User: An asparagine in one of the target's strands offers its backbone to the binder, with hydrophobic side chains nearby. The target is a Yippee domain-containing protein from Brassiceae, possibly a single domain of it, and its partner is a 72-residue minibinder.

Target: MGMVFLIEKEEPAFTCVTCNAQIALGAHLLDDFYNLFEFYQVYNVMVGKDLVPYGNDLYYGYEVSCVNCCTVIGWRQIQDEPGTLYFRFEHGRIAPPPPPPPPPPPPPPPPQNPPDVQP

Starting binder: PRERAESAEIERDENGRFYLSIETENTTYFVGDDLTEEEVLANLRQFRGIIEDRPSKDLPPAIRALIEELQQ

Predicted complex (target, then binder):
Amino acid sequence: MGMVFLIEKEEPAFTCVTCNAQIALGAHLLDDFYNLFEFYQVYNVMVGKDLVPYGNDLYYGYEVSCVNCCTVIGWRQIQDEPGTLYFRFEHGRIAPPPPPPPPPPPPPPPPQNPPDVQP
Amino acid sequence: PRERAESAEIERDENGRFYLSIETENTTYFVGDDLTEEEVLANLRQFRGIIEDRPSKDLPPAIRALIEELQQ
Repeated sequence: MGMVFLIEKEEPAFTCVTCNAQIALGAHLLDDFYNLFEFYQVYNVMVGKDLVPYGNDLYYGYEVSCVNCCTVIGWRQIQDEPGTLYFRFEHGRIAPPPPPPPPPPPPPPPPQNPPDVQP
Repeated sequence: PRERAESAEIERDENGRFYLSIETENTTYFVGDDLTEEEVLANLRQFRGIIEDRPSKDLPPAIRALIEELQQ
């Protein structure tokens, strides 16, 4: 088992729920199925070489594990049509990035001047 | 002990950033894209050797030197 220096991005990232290693960027999310996140780019993962069924035998893919803790977190999906390869992760195995903080409230408007007193 | 890599795929983009994946006998490591030179070097150093690569004239000298060292 080789150790890998973990990649950390400053962009919002999905992380391994077991060890918090960054797995994928929010910007690279292709789809959010009922129980799977799907990405076209990933970080800090190991992919096995045996094709296995997943998703109640609806799909086939290669197991994807977090490089830091070795937990299986998803699959590299192989489509029947060439050139379409994705990485899919279970909702319980990677966590989305936290939502951005709310914007600060707008500054209050300037005070309205009282009307001038007229002669 | 550190693994020996069968090959490393390193691609440089137009911004001078890198893609890196490393294939071993049983596993493909997807390190990522948009990597700095330092990130590529740090990950390559985790392996005790590389059997196959094709040095590119586009790779920086530090990466080429490390690949040559790992091929010994």

How do they meet?

Reply: All structures and outcomes here are computed predictions, and none has been measured. The binder's third strand pairs with that asparagine, target Asn44, and with target Val45 and Val47. Its first helix lies against the target's N-terminal loop. Each candidate is compared with the reference, the best design so far, beginning with this one.

User: Binder Val31 touches target Ile7 and pairs with Asn44, while binder Gln46 rests against target Met3 and Val4. What does V31I/Q46A do?

Reply: It is predicted to stabilize the complex and becomes the reference. Ile31 keeps those contacts and adds target Val4, which binder Ala46 and Phe47 also touch. Binder Asp34 gains a salt bridge to target Lys9. Fuller hydrophobic packing may explain the gain, though neither substitution can be credited alone.

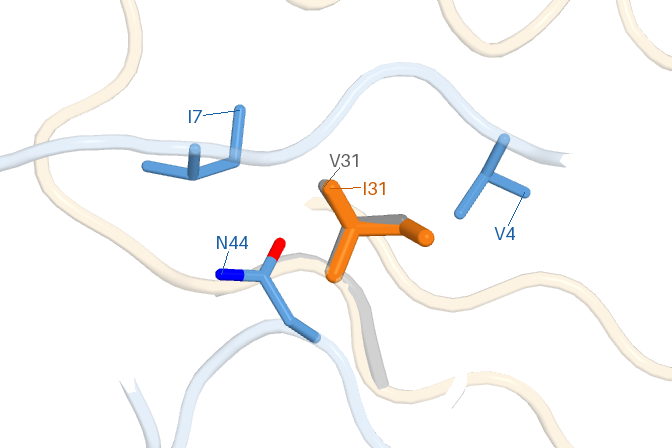
V31I beside target Val4, Ile7 and Asn44, with the old side chain gray, the new one orange and target residues blue. Throughout, dashed lines are the polar contacts of just the one model drawn; the text goes by what most predictions agree on, which may be fewer bonds.

User: What about G32R? Binder Gly32 only grazes target Val42 and Tyr43.

Reply: The prediction is a greatly destabilized complex. No reliable pose emerges, so it is only an inference that arginine lacks room here.

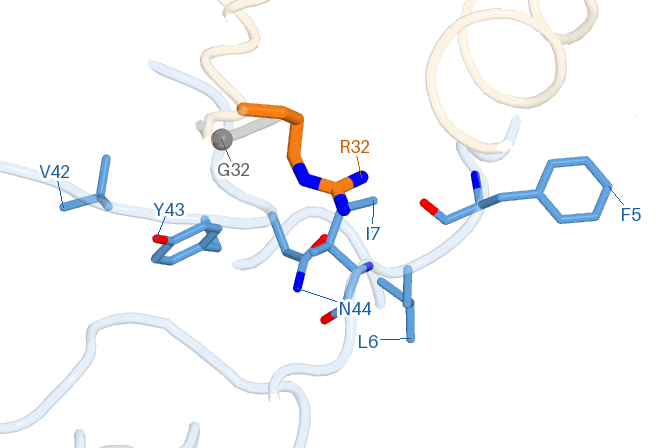
G32R overlaid on the reference pose, near target Phe5, Ile7, Val42, Tyr43 and Asn44.

User: Binder Phe30 lies against target Val42, Val47 and Phe87. How does F30E fare?

Reply: Predicted stability is about unchanged, and the reference stays. Glu30 loses those contacts but touches target Val45 and keeps the backbone hydrogen bonds to Asn44 and Val45, which may explain the tolerance.

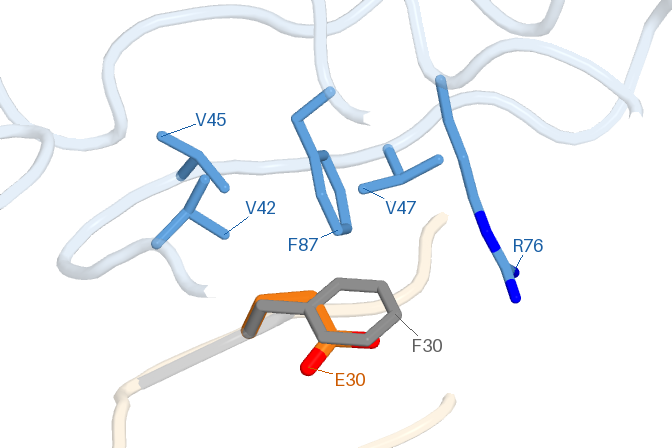
F30E among target Val42, Val45, Val47, Arg76 and Phe87.

User: And P1I/E39V? Binder Pro1 brushes target Met1 and Gly2, and binder Glu39 leans on target Ile7.

Reply: This pair is predicted to destabilize the complex severely. Ile1 skims target Met3, and Val39 meets target Leu6 instead of Ile7. Among other shifts, binder Ile31 leaves target Val4, and binder Asp34 loses its backbone hydrogen bond to target Lys9. The target's N-terminal loop seems less well seated.

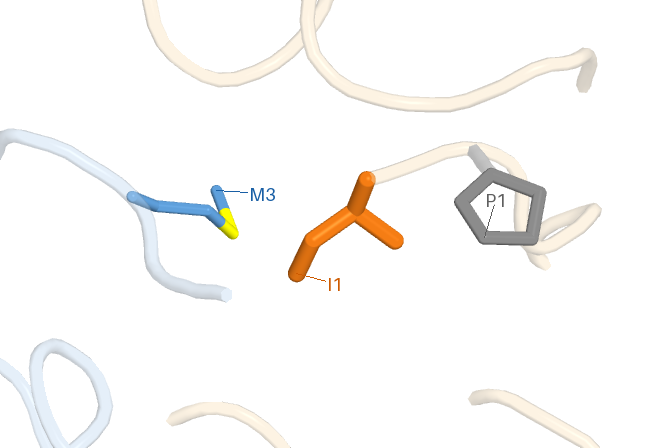
P1I near target Met3, with the old binder overlaid on the new pose.

User: What happens with F30I, replacing the binder ring that meets target Val42, Val47 and Phe87?

Reply: Isoleucine is predicted to stabilize the complex, so the reference now carries F30I/V31I/Q46A. Ile30 retains those contacts and the strand pairing while adding target Val45. Its branched side chain probably fits this valine-rich patch more fully than phenylalanine or glutamate does.

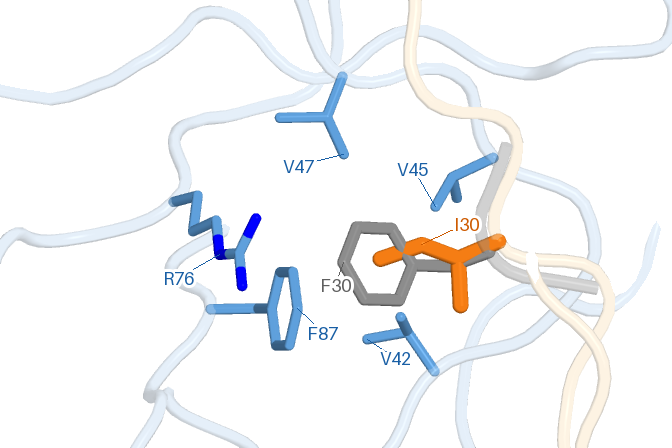
F30I among target Val42, Val45, Val47 and Phe87.

User: Binder Glu25 hardly reaches target Lys49. What does E25K change?

Reply: Very little in predicted stability, so it is not kept. Lys25 makes a backbone hydrogen bond with target Lys49, and side-chain charge appears unimportant here.

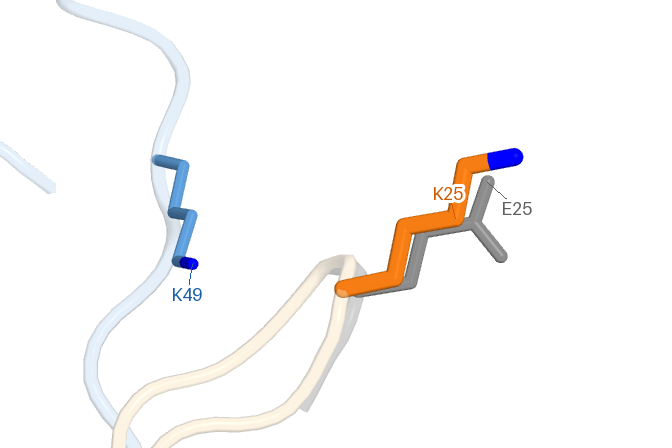
E25K beside target Lys49.

User: How about E39V/F47Y? Binder Glu39 touches target Ile7, and binder Phe47 touches target Val4.

Reply: Strong destabilization is predicted. Val39 scarcely meets target Ile7, Tyr47 moves to target Gly2, and binder Asp34 loses its backbone bond to target Lys9. Both candidates containing E39V fare badly, which casts suspicion on valine, a poor helix former, without isolating it.

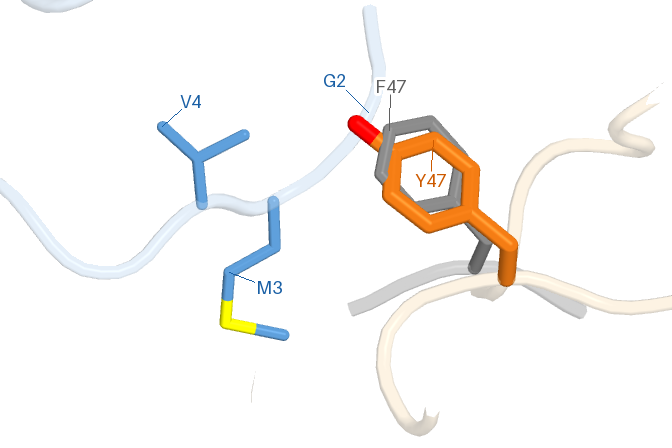
F47Y near target Gly2, Met3 and Val4.

User: Binder Arg2 rests on target Gly2, while binder Asp53 has no lasting target contact. What comes of R2P/D53A?

Reply: The modelled complex is about as stable as before, and the reference stands. Pro2 just brushes target Met3 and Ala53 remains uninvolved, suggesting that neither position contributes much.

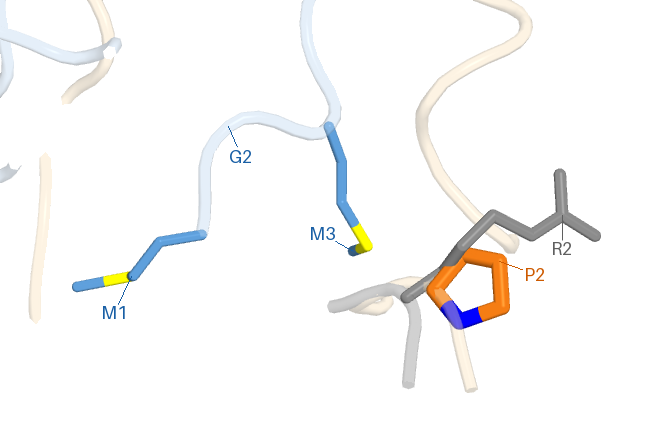
R2P near target Met1, Gly2 and Met3.

User: And I31H/E39I? Binder Ile31 contacts target Val4 and Ile7, and binder Glu39 shares that Ile7.

Reply: Together they are predicted to destabilize the complex. His31 keeps only its pairing with target Asn44, and Ile39 makes no steady contact. Binder Phe47 also leaves target Val4. Lost hydrophobic packing is a likely cause, with either substitution possibly responsible.

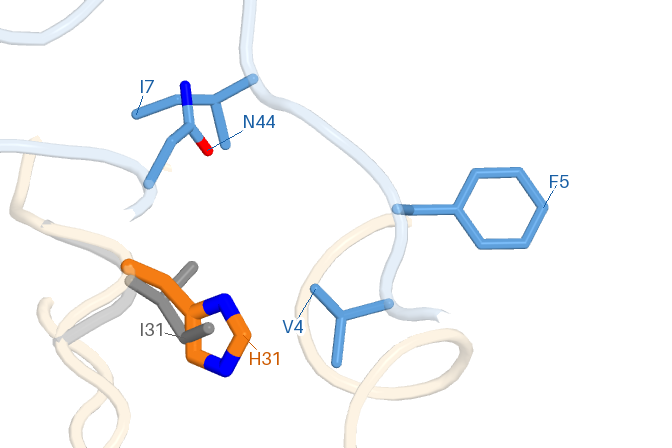
I31H beside target Val4, Phe5, Ile7 and Asn44.

User: Binder Asp33 hydrogen-bonds to target Gln41 and Tyr43 and has a backbone bond with target Lys9. What does D33A do?

Reply: By itself it is predicted to destabilize the complex greatly. The pose is too uncertain to describe, but alanine cannot form side-chain hydrogen bonds, so a polar anchor is plausibly lost.

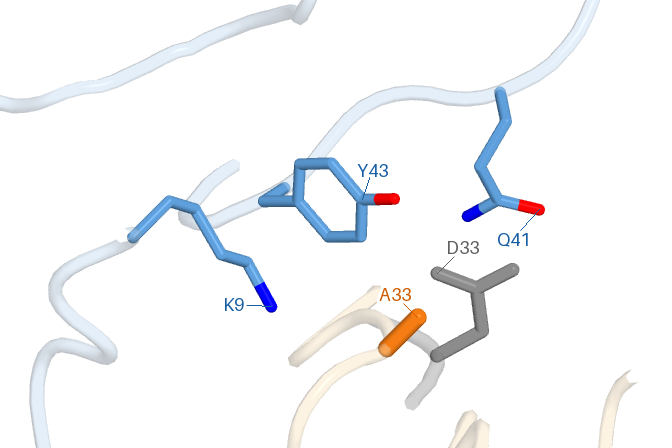
D33A with target Lys9, Gln41 and Tyr43.

User: What about Y29Q/I31Q? Binder Tyr29 spans target Val4, Met46 and Val67, and binder Ile31 covers target Val4 and Ile7.

Reply: The complex is heavily destabilized in the prediction. Gln29 makes only glancing contacts, and Gln31 shifts to target Met3, though it still pairs with Asn44. Binder Asp33 loses its bonds to target Lys9 and Gln41. Polar amides probably cover this greasy surface poorly.

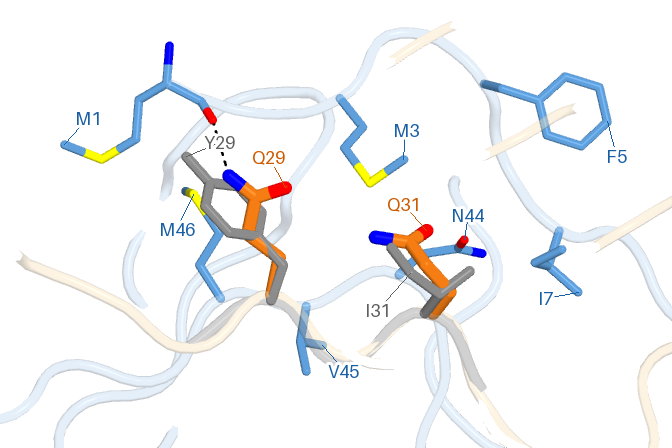
Y29Q/I31Q near target Met3, Ile7, Asn44 and Met46.

User: Binder Glu25 grazes target Lys49, and binder Thr28 pairs with target Val47. How does E25Q/T28V fare?

Reply: It leaves predicted stability essentially level and is not adopted. Gln25 forms a backbone bond with target Lys49, and Val28 preserves the pairing, presumably because valine, like threonine, suits a strand.

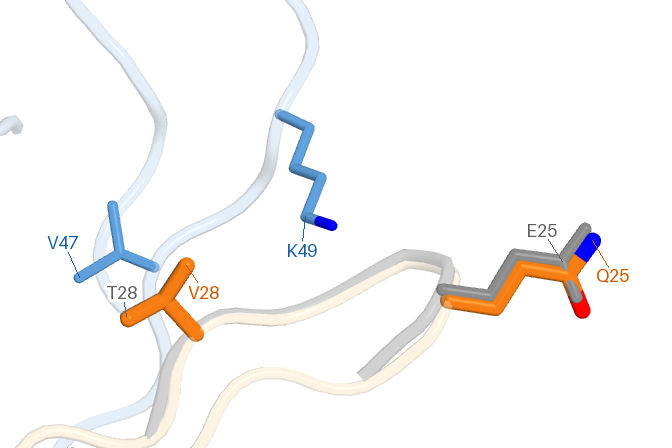
E25Q/T28V beside target Val47 and Lys49.

User: And R2P alone, where binder Arg2 touches target Gly2?

Reply: It is predicted neither to stabilize nor to destabilize the complex appreciably, so the reference holds. Pro2 has no steady contact, while binder Pro1 meets target Met1. This terminus appears adaptable.

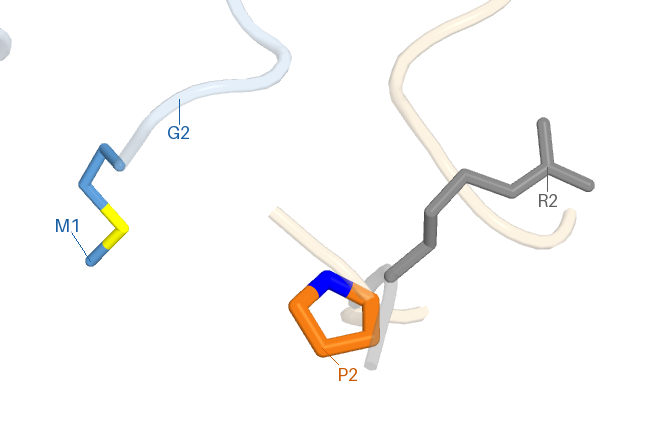
R2P beside target Met1 and Gly2.

User: What does Y29L/A46D do? Binder Tyr29 touches target Val4, Met46 and Val67, and binder Ala46 sits against that same Val4.

Reply: A large destabilization is predicted. Leu29 retains only target Met46, Asp46 merely skims the target's N-terminal loop, and binder Phe47 loses target Val4. Leucine's shorter reach, a charge beside hydrophobic residues, or both could be responsible.

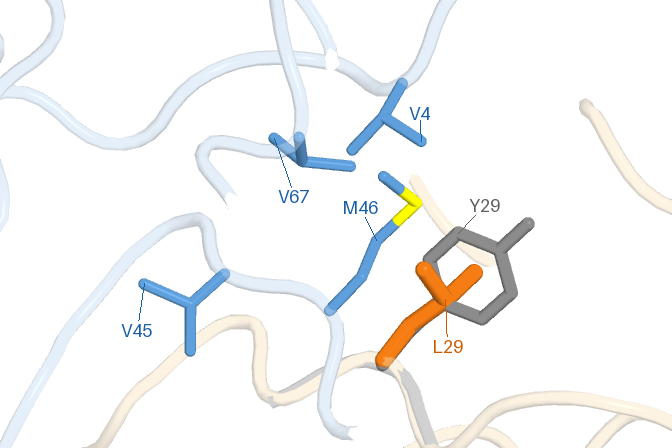
Y29L among target Val4, Val45, Met46 and Val67.

User: Binder Ile30 contacts target Val42, Val45, Val47 and Phe87, and binder Ala46 contacts target Val4. What about I30E/A46R?

Reply: This candidate is predicted to destabilize the complex sharply. Glu30 keeps the strand pairing and touches target Val45 and Phe87. Arg46 moves to target Met3, while binder Asn43 and Phe47 lose target Phe5 and Val4, respectively. Glutamate earlier matches phenylalanine but isoleucine surpasses it, so I30E probably surrenders that gain, and bulky arginine may disturb the loop besides.

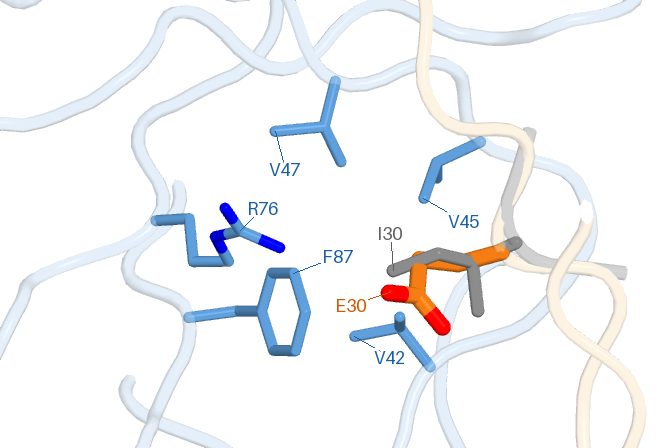
I30E among target Val42, Val45, Val47, Arg76 and Phe87.

User: Binder Ala46 and Phe47 both touch target Val4. How does A46H/F47M compare?

Reply: The prediction is that it destabilizes the complex. His46 reaches target Val4 and Phe5, but Met47 only grazes target Met3. Losing the phenyl ring's packing may outweigh histidine's added contact, although the effects are not separated.

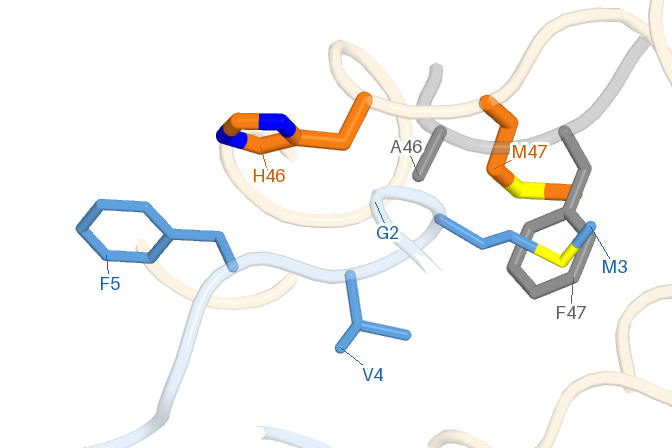
A46H/F47M near target Gly2, Met3, Val4 and Phe5.

User: Binder Thr27 lies against target Met46. What does T27G do?

Reply: Computed stability hardly moves, and the reference is retained. Gly27 only brushes the target from Met46 to Lys49, so threonine's packing seems dispensable.

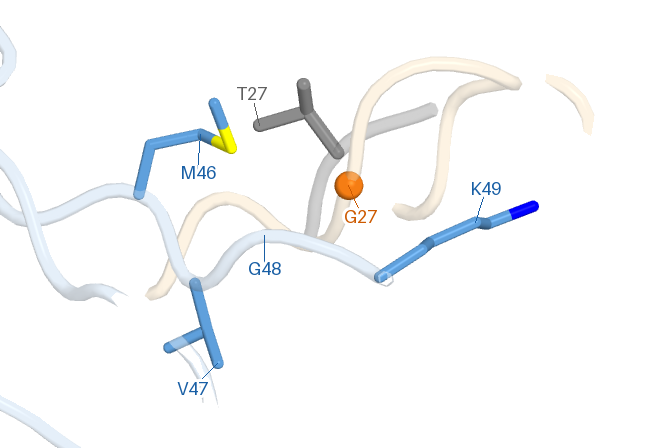
T27G beside target Met46, Val47, Gly48 and Lys49.

User: Which design is best overall?

Reply: F30I/V31I/Q46A, which is predicted to stabilize the complex greatly relative to the start and has a confidently modelled interface.

Final binder: PRERAESAEIERDENGRFYLSIETENTTYIIGDDLTEEEVLANLRAFRGIIEDRPSKDLPPAIRALIEELQQ

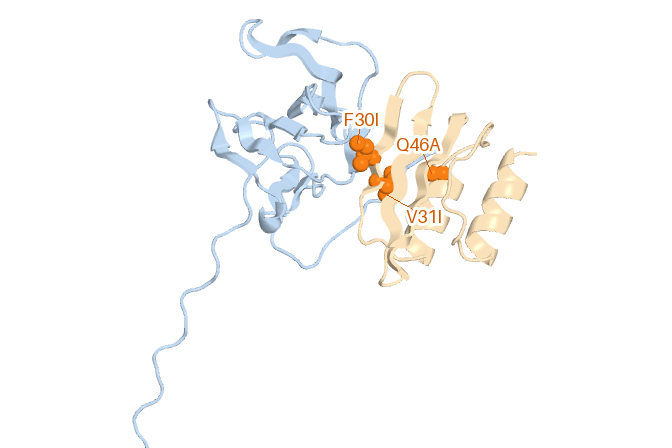
The whole final complex, with the target pale blue, the binder pale orange and the F30I/V31I/Q46A side chains as orange spheres.

User: What does this target want from a binder?

Reply: The predictions favor a strand paired with target Asn44, Val45 and Val47 and flanked by hydrophobic packing. Binder position 30 does best with isoleucine against the target's valines and Phe87. Binder Gly32 and Asp33 are worth preserving, the first probably for its small size, the second for hydrogen bonds to target Gln41 and Tyr43.

Around target Val4 and Ile7, the favored binder residues are aromatic Tyr29 and Phe47, branched Ile31, small Ala46 and long Glu39, though that evidence comes from paired substitutions. Binder positions 2, 25, 27, 28 and 53 tolerate the changes tried. The predictions argue against arginine at binder position 32 and alanine at 33 and, less directly, against shrinking 29, polar residues at 31, beta-branched ones at 39, charge at 46 and replacing phenylalanine at 47.